A helical surface that mixes exposed hydrocarbon with charged side chains poses a double problem: a binder must cover the nonpolar groups closely without stranding the charges beside them. Such a site lay on Csm2, a type III-A CRISPR-associated protein from Marinitoga, and the binder was a nanobody. Nothing here was measured; the structures were computed, and every binding outcome was a prediction drawn from a modeled interface.

Target sequence: MSIDNVVNRIKNLKTFEDYDTEQMIKDAEIIAETAHKNGAKTNQIRKIHTHITKIYSAVSSRNLEDNIIPQDIKDEILFIKPLIAYNTVRNSNLSDLKRVLDPSIDKIKSIKSFEKFKKFYDSIVAYFKFYEENNKVNYKGGKR

Starting nanobody, numbered sequentially rather than by an antibody scheme: EVQLVESGGGLVQAGGSLRLSCVASGITLKNSLNAWYRQPPGNERDWVATIKDGLAAYADSVKGRFTVSRDNAKNTLYLQMNSLEPEDTATYYCWDMKAKIWGQGTLVTVSS

Backbone model:
């Protein structure tokens, strides 16, 4: 339900930089809470984050004046999808994360859109750590 | 002299099948993550399927119709494509994560 709404919102973007920041942060929390409830682990989320951060470092080390993604960076962004897919087969707990990230990657059209995507994933990681450290009573819903 | 060479593309009618091959030389595909991507005319290259360690994953648009496999003895990656649709028309590329290289591509055209 909530993940479906996030996926639809992303699919309707022209480019990722058009994602409203306040809504993006709310959506990042929904995604992180869902992944945590599904049993995702910090190391799984971090593996994907490490790759995204590596791309971001490569972008930041260049003086990119025209908002155009260089071809080698475009290729590295394309490689995110098979990485997510492989990790989701190994752990179905990441399936909702993959549902969100795949259309997000399709919306990365420029340096600015990649930078906003990086902020989106950073927010997911931050909220995931919050839920992991702060087991809420209603998260356990512990009655089964 | 590291190469990936795709083959098996061609013209096929909707509902038909094709088997694509990707032969690697200068690198060993075993233990690497390999993938198929495709680039429809006028569009960007996009992921189709991935295989590593006997585990395969697929884009939603091809699930149930396409099967990726690897023959380590022949150092060859395959894509079996069944129930083809006109939307599957694209140049198909194989890719290796260790070497981070593409093949030259093979054109698949699906007519209605």
């Amino acid at each position: 339900m909530s993940i479906d709404n996030v996926v639809n919102r992303i699919k309707n973007l022209k480019t990722f930089e058009d994602y409203d920041t306040e809504q993006m942060i709310k959506d990042a929390e929904i995604i992180a809470e869902t992944a945590h409830k599904n049993g995702a682990k910090t190391n799984q989320i971090r593996k994907i984050h490490t790759h995204i951060t590596k791309i971001y470092s490569a972008v930041s080390s260049r003086n990119l004046e025209d908002n155009i993604i260089p071809q080698d960076i475009k290729d590295e962004i394309l490689f995110i999808k098979p990485l997510i897919a492989y990790n989701t087969v190994r752990n179905s707990n990441l399936s909702d994360l993959k549902r969100v990230l795949d259309p997000s990657i399709d919306k990365i059209k420029s340096i600015k859109s990649f930078e906003k995507f990086k902020k989106f994933y950073d927010s997911i990681v931050a909220y995931f750590k919050f839920y992991e450290e702060n087991n809420k009573v209603n998260y356990k819903g512990g009655k089964r | 002299e590291v190469q990936l060479v795709e083959s098996g593309g061609g013209l096929v009618q909707a509902g038909g099948s094709l088997r694509l091959s990707c032969v690697a030389s200068g690198i060993t595909l075993k233990n690497s993550l390999n993938a198929w991507y495709r680039q429809p005319p006028g569009n960007e290259r996009d992921w189709v399927a991935t295989i590593k360690d006997g585990l395969a994953a697929y884009a939603d648009s091809v699930k149930g119709r396409f099967t990726v496999s690897r023959d380590n003895a022949k150092n060859t990656l395959y894509l079996q494509m069944n129930s083809l649709e006109p939307e599957d028309t694209a140049t198909y590329y194989c890719w290796d994560m260790k070497a981070k290289i593409w093949g030259q591509g093979t054109l698949v055209t699906v007519s209605s």

In the starting model, the nanobody's CDR1 and CDR2 loops gathered around target Tyr86, while CDR3 reached target Glu76 and Phe79. Framework residues Tyr37, Asp46 and Trp47 met the stretch between target Leu78 and Ala85. This design was the first running best, and each variant was built on the running best of the moment.

The first variant combined p.Leu55Ile in CDR2 with p.Ala99Ser in CDR3. Leu55 had rested on target Tyr86, Val89 and Arg90, whereas Ala99 had no lasting contact. The modeled complex suggested that the pair tightened binding, and both mutations were carried forward. Ile55 kept the same three partners, and Ser99 stayed clear of the target. Elsewhere, binder Trp102 gained target Leu78, and binder Asp53 lost a hydrogen bond to Tyr86. Isoleucine's branching may have suited the nonpolar patch, but neither mutation could be credited alone.

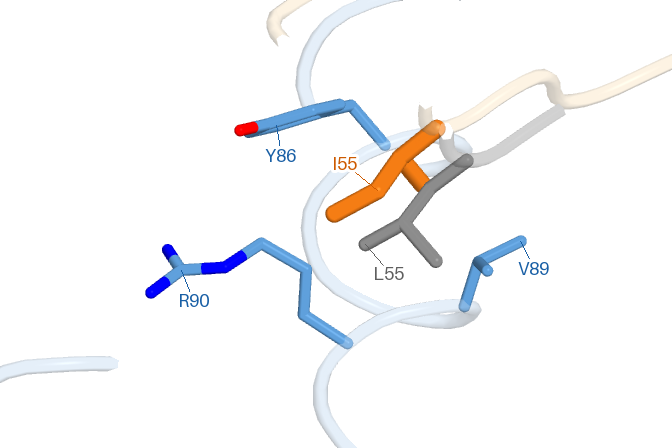
The p.Leu55Ile site beside target Tyr86, Val89 and Arg90, with the old side chain gray, the new one orange and target residues blue. Each close-up shows one of several predicted models, with close polar atoms joined by dashes; the text counts only contacts that most of the models share.

Next, p.Leu33Tyr in CDR1 was paired with p.Met97Val in CDR3. Both old side chains had touched target Phe79, and Leu33 had also reached Tyr86. Against the running best, this variant likely lost on binding by a wide margin. It could not be placed confidently on the target, so its contacts were unknown. A buried hydroxyl at 33 or a shortened side chain at 97 could each have disturbed the packing around Phe79.

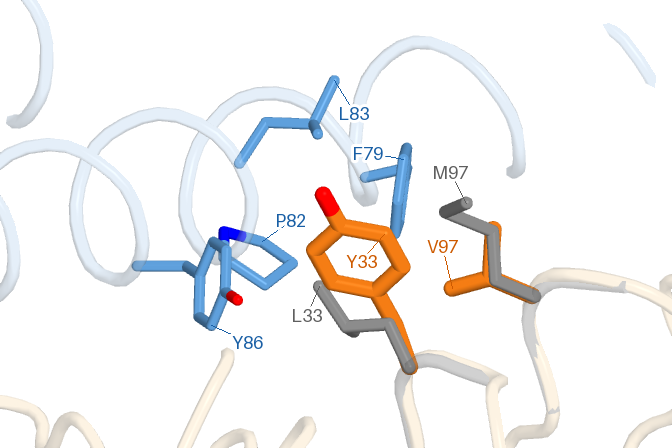
The p.Leu33Tyr and p.Met97Val variant laid onto the earlier pose, with target Phe79, Pro82, Leu83 and Tyr86.

The mutation p.Ala57Glu replaced a CDR2 methyl group that had sat against target Ala85. Predicted recognition of the target was far poorer than in the running best, and no reliable pose emerged. Two alanines in contact leave little room, so glutamate probably brought excess bulk, as well as a charge, to a close nonpolar fit.

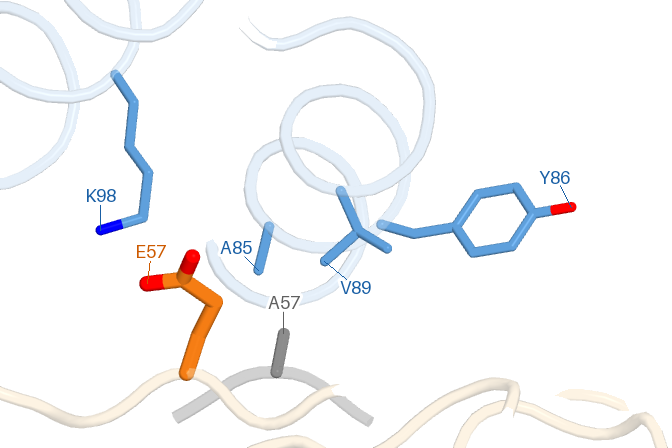
The p.Ala57Glu site with target Ala85, Tyr86, Val89 and Lys98.

Also in CDR2, p.Asp53Glu lengthened an acidic side chain that only grazed target Tyr86. This binder was expected to bind about as avidly as the running best, and the mutation was not adopted. Glu53 brushed Tyr86 and Arg90 but formed no salt bridge with the arginine. At the rim of an interface, where water competes for charged groups, such a loose approach may be worth little.

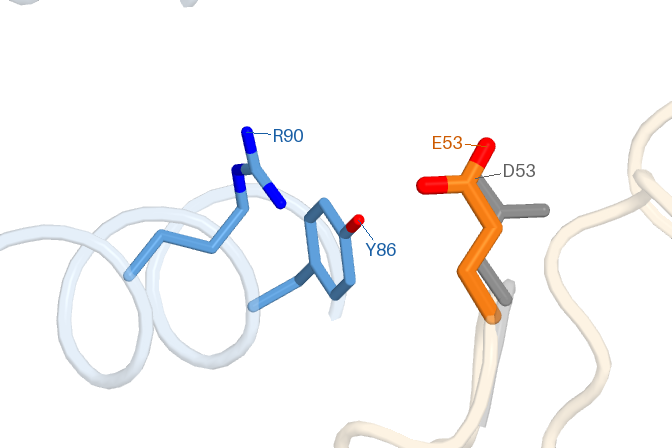
The p.Asp53Glu site with target Tyr86 and Arg90.

Another variant joined p.Leu33Arg to p.Lys100Leu in CDR3. Leu33 had lain against target Phe79 and Tyr86, and Lys100 had formed a salt bridge with target Glu76. Modeling suggested that the pair greatly loosened binding, and it left the pose uncertain. One mutation put a charge in a hydrophobic position and the other removed the charge facing Glu76; either could have been costly.

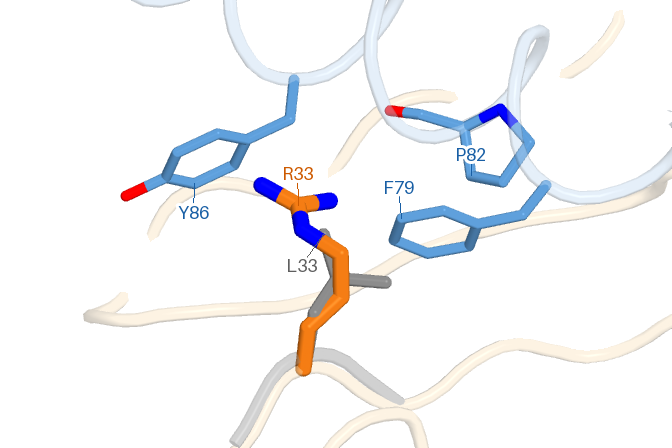
The p.Leu33Arg site laid onto the earlier pose, with target Phe79, Pro82 and Tyr86.

The combination of p.Leu33Ile and p.Ala57Ser altered the binder's contact with target Phe79 and Tyr86 at one position and with Ala85 at the other. Against the running best, it likely lost heavily on binding. No dependable complex was obtained. Moving a methyl branch and adding a hydroxyl are modest changes, but both fell on nonpolar contacts, and this variant alone could not separate their effects.

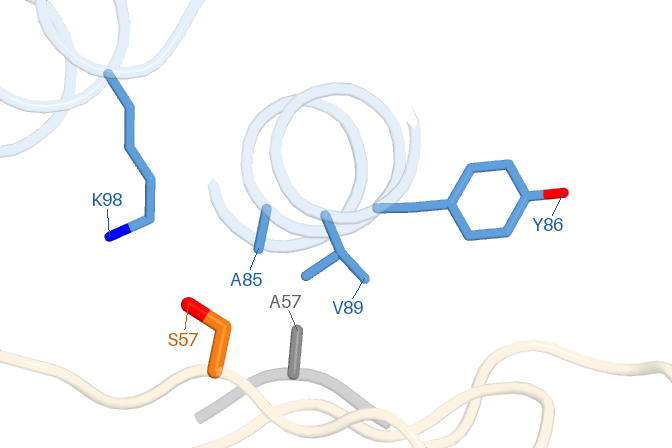
The p.Ala57Ser site with target Ala85, Tyr86, Val89 and Lys98.

Then p.Leu33Ile was made by itself, again replacing the leucine that spanned target Phe79 and Tyr86. Computed recognition was poorer than in the running best. Ile33 held Phe79 but let go of Tyr86, perhaps because isoleucine carries more of its bulk near the backbone. The setback was smaller than that of the preceding pair, implying that Ser57 had added to the loss there.

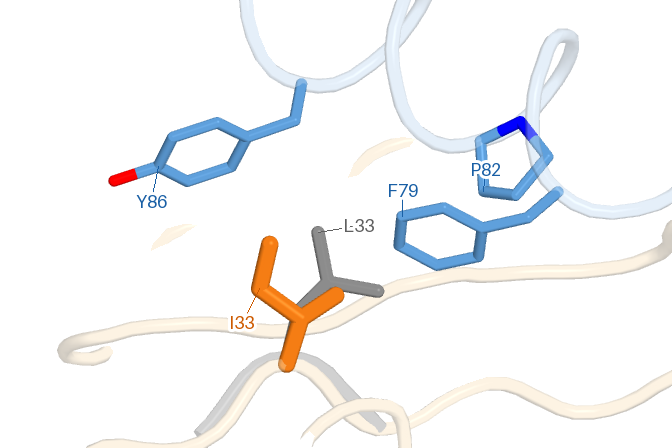
The p.Leu33Ile site with target Phe79, Pro82 and Tyr86.

Within CDR2, p.Ile55Val was combined with p.Ala57Leu. Ile55 had covered target Tyr86, Val89 and Arg90, and Ala57 had met Ala85. This binder was predicted to bind far less avidly than the running best, with no trustworthy pose. Crowding by Leu57 would fit the other results at that position, although the shorter Val55 might also have contributed.

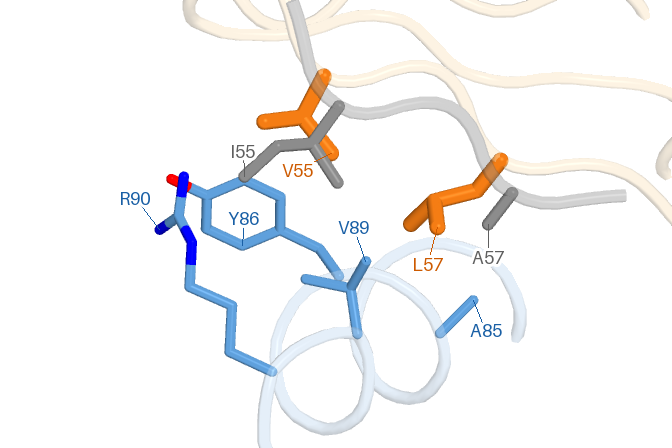
The p.Ala57Leu and p.Ile55Val sites with target Ala85, Tyr86, Val89 and Arg90.

The mutation p.Met97Gln exchanged a thioether for an amide in a CDR3 side chain that had leaned on target Phe79. The modeled complex suggested much tighter binding, and this variant became the running best. Gln97 preserved the Phe79 contact, while framework Asp60 of the binder gained a salt bridge to target Lys98. Glutamine has roughly methionine's reach with a polar tip, which may have suited the border between nonpolar and acidic surface. The local contacts did not explain so large a gain, however.

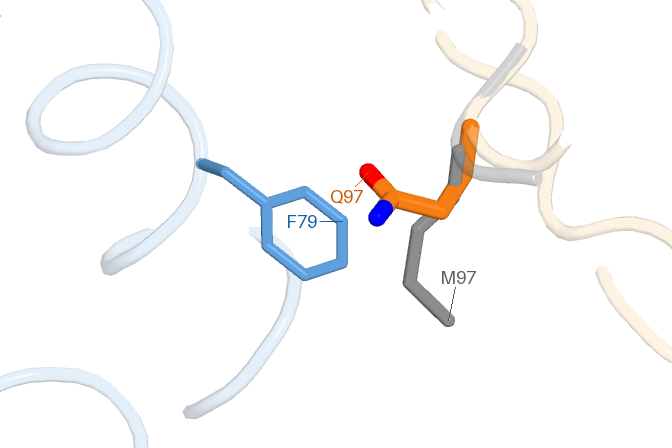
The p.Met97Gln site with target Phe79.

With p.Asp53Tyr, an aromatic ring replaced the aspartate that skimmed target Tyr86. Against the new running best, the variant likely lost on binding. Tyr53 made only the same glancing contact, so the ring apparently found no useful surface to cover.

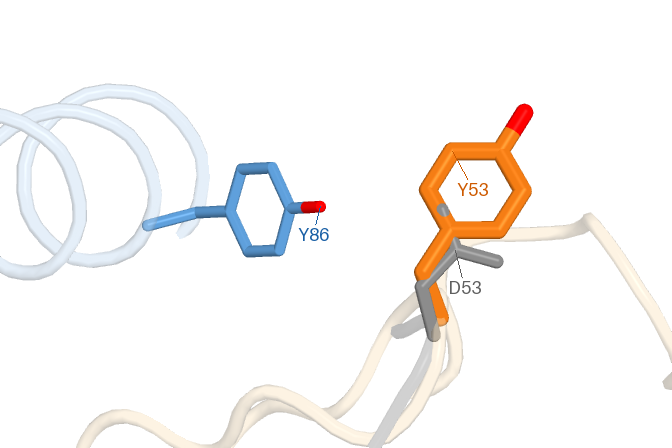
The p.Asp53Tyr site with target Tyr86.

The mutation p.Asp53Trp put a still larger ring in place of that lightly engaged aspartate. Predicted recognition was poorer than in the running best, and Trp53 also scarcely met Tyr86. The contacts did not account for either aromatic result, but since glutamate had been tolerated, an acidic group may have suited this exposed position near target Arg90.

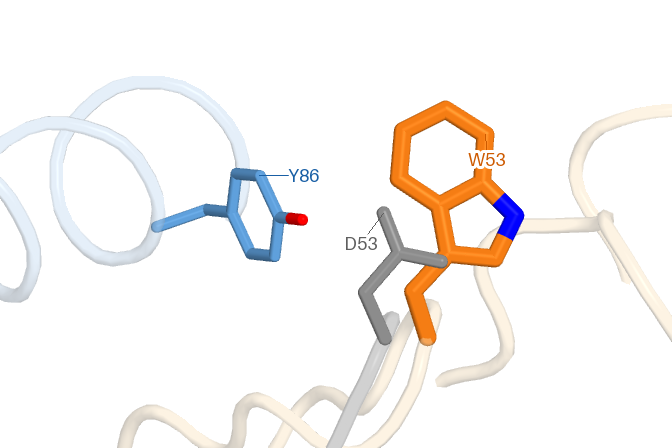
The p.Asp53Trp site with target Tyr86.

In CDR3, p.Lys100Ser shortened the residue that had paired with target Glu76. This binder was expected to bind much less avidly than the running best. Ser100 made no persistent contact, and a contact gained between binder Trp95 and target Phe79 did not compensate. The salt bridge was probably important, for serine has neither the length nor the charge to replace it.

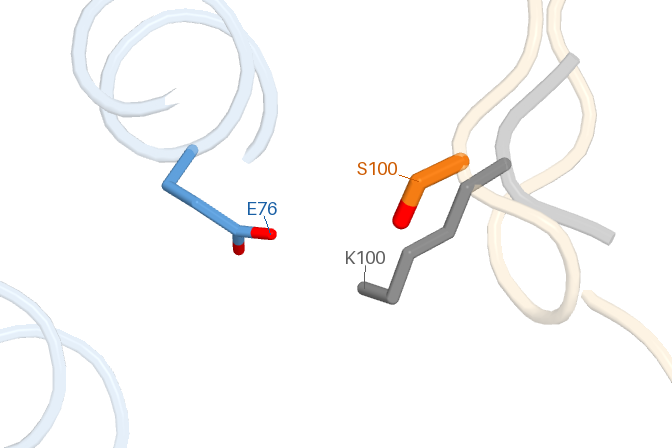
The p.Lys100Ser site with target Glu76.

The mutation p.Leu33Phe enlarged a CDR1 side chain that, in the current running best, touched only target Phe79. The model suggested that it tightened binding, and it was carried forward. Phe33 spanned Phe79, Leu83 and Tyr86. In addition, binder Gln97 now hydrogen-bonded to target Glu76, and Lys100 lay closely against that glutamate. The broad nonpolar ring seemed to fill the space between the target's aromatics and may have helped seat CDR3. The earlier tyrosine variant had differed by both a hydroxyl and Val97, so it had not ruled out a ring here.

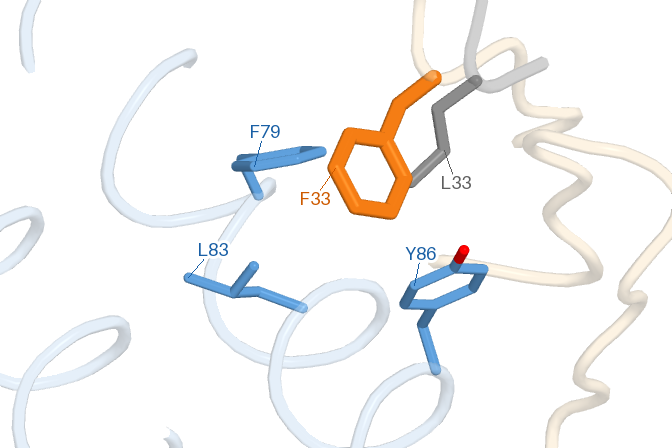
The p.Leu33Phe site with target Phe79, Leu83 and Tyr86.

Next, p.Phe33Val put a small branched side chain where the ring had bridged target Phe79, Leu83 and Tyr86. Against the running best, it likely lost by a large margin. Val33 reached only Phe79, and the two newly gained contacts with Glu76 disappeared. Hydrophobic character evidently did not suffice without reach.

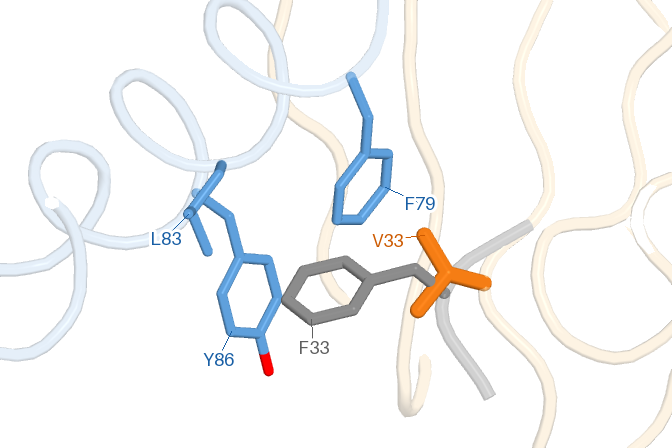
The p.Phe33Val site with target Phe79, Leu83 and Tyr86.

A further variant combined p.Phe33Ala with p.Lys52Asn in CDR2. Phe33 had covered target Phe79, Leu83 and Tyr86, while Lys52 had lain along Tyr86 and made a backbone hydrogen bond with it. Computed recognition was far poorer than in the running best, and the binder's placement was unresolved. Both mutations withdrew hydrocarbon from around Tyr86. Losing the ring might have been enough, so the effect of Asn52 remained unknown.

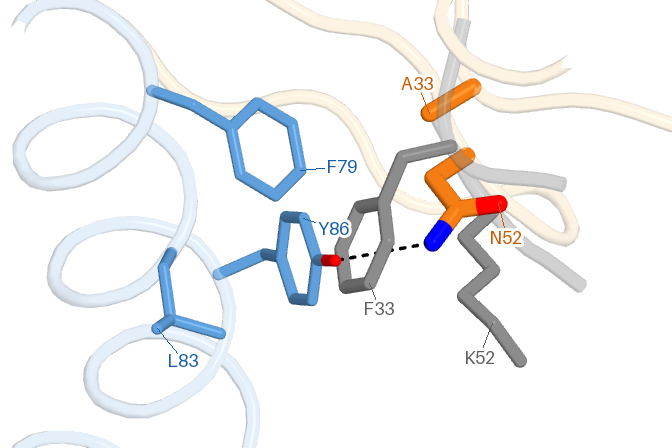
The p.Phe33Ala and p.Lys52Asn sites with target Phe79, Leu83 and Tyr86.

The mutation p.Gln97Pro replaced the CDR3 residue that both touched target Phe79 and hydrogen-bonded to Glu76. The binder was predicted to bind less avidly than the running best. Pro97 retained Phe79 but could not donate the hydrogen bond, and binder Trp102 lost target Leu78. Proline's constrained backbone may also have shifted the loop.

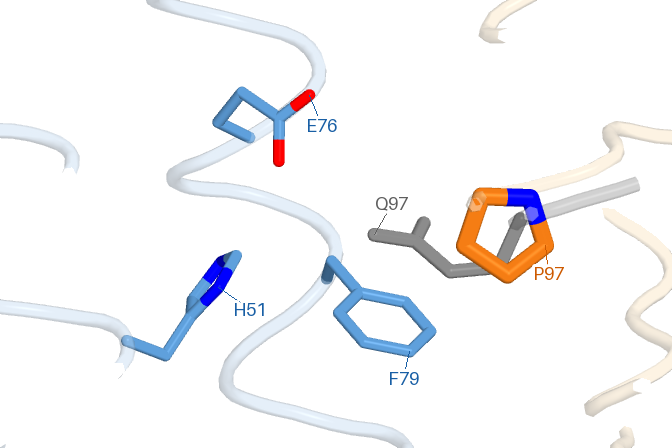
The p.Gln97Pro site with target His51, Glu76 and Phe79.

With p.Phe33Asn, an amide took the place of the ring lying against target Phe79, Leu83 and Tyr86. Modeling suggested greatly loosened binding and yielded no convincing pose. Asparagine was probably too short and too polar for this hydrophobic patch.

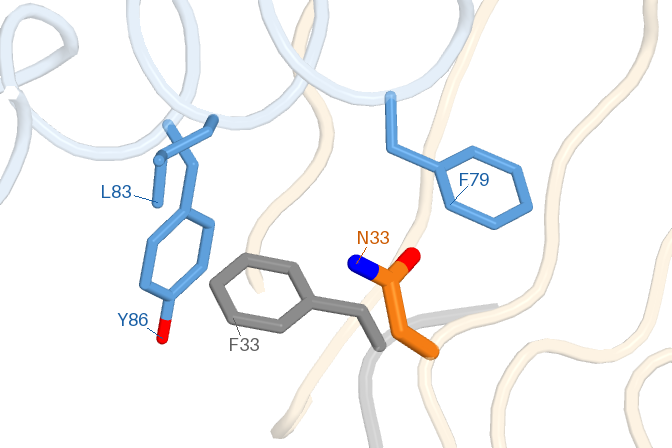
The p.Phe33Asn site with target Phe79, Leu83 and Tyr86.

The best design overall carried p.Leu33Phe, p.Leu55Ile, p.Met97Gln and p.Ala99Ser. Its interface was modeled with confidence, and its predicted binding was far better than that of the starting nanobody.

Final sequence: EVQLVESGGGLVQAGGSLRLSCVASGITLKNSFNAWYRQPPGNERDWVATIKDGIAAYADSVKGRFTVSRDNAKNTLYLQMNSLEPEDTATYYCWDQKSKIWGQGTLVTVSS

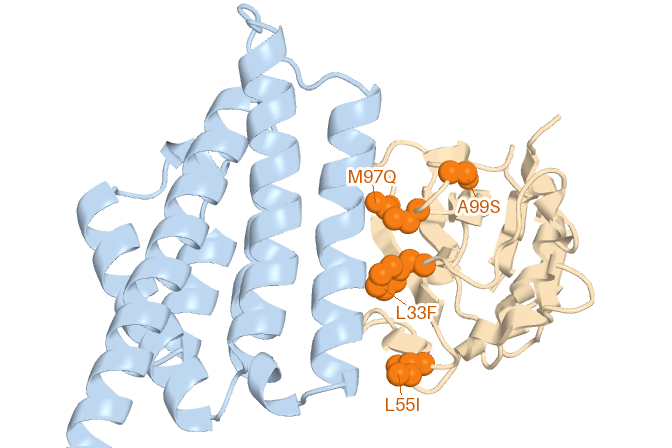
The whole final complex, with the target pale blue, the binder pale orange and side chains that differ from the start as orange spheres.

The predictions favored a closely fitted nonpolar center flanked by matched polar groups. Binder position 33 did best with phenylalanine across target Phe79, Leu83 and Tyr86. Position 57 favored a small alanine against Ala85, and isoleucine at 55 covered Tyr86, Val89 and Arg90. Target Glu76 was best served by a long cation at binder position 100 and by glutamine at 97, which could donate a hydrogen bond while touching Phe79.

The final model also drew on binder residues that were never varied. Tyr37, Trp47, Thr50, Trp95 and Trp102 lined the target from Asp75 to Ala85, and Asp46 and Asp60 paired with target Lys81 and Lys98, respectively. The predictions argued against small, beta-branched or polar residues at binder position 33, added bulk or polarity at 57, aromatic rings at 53, proline at 97 and loss of the positive charge at 100.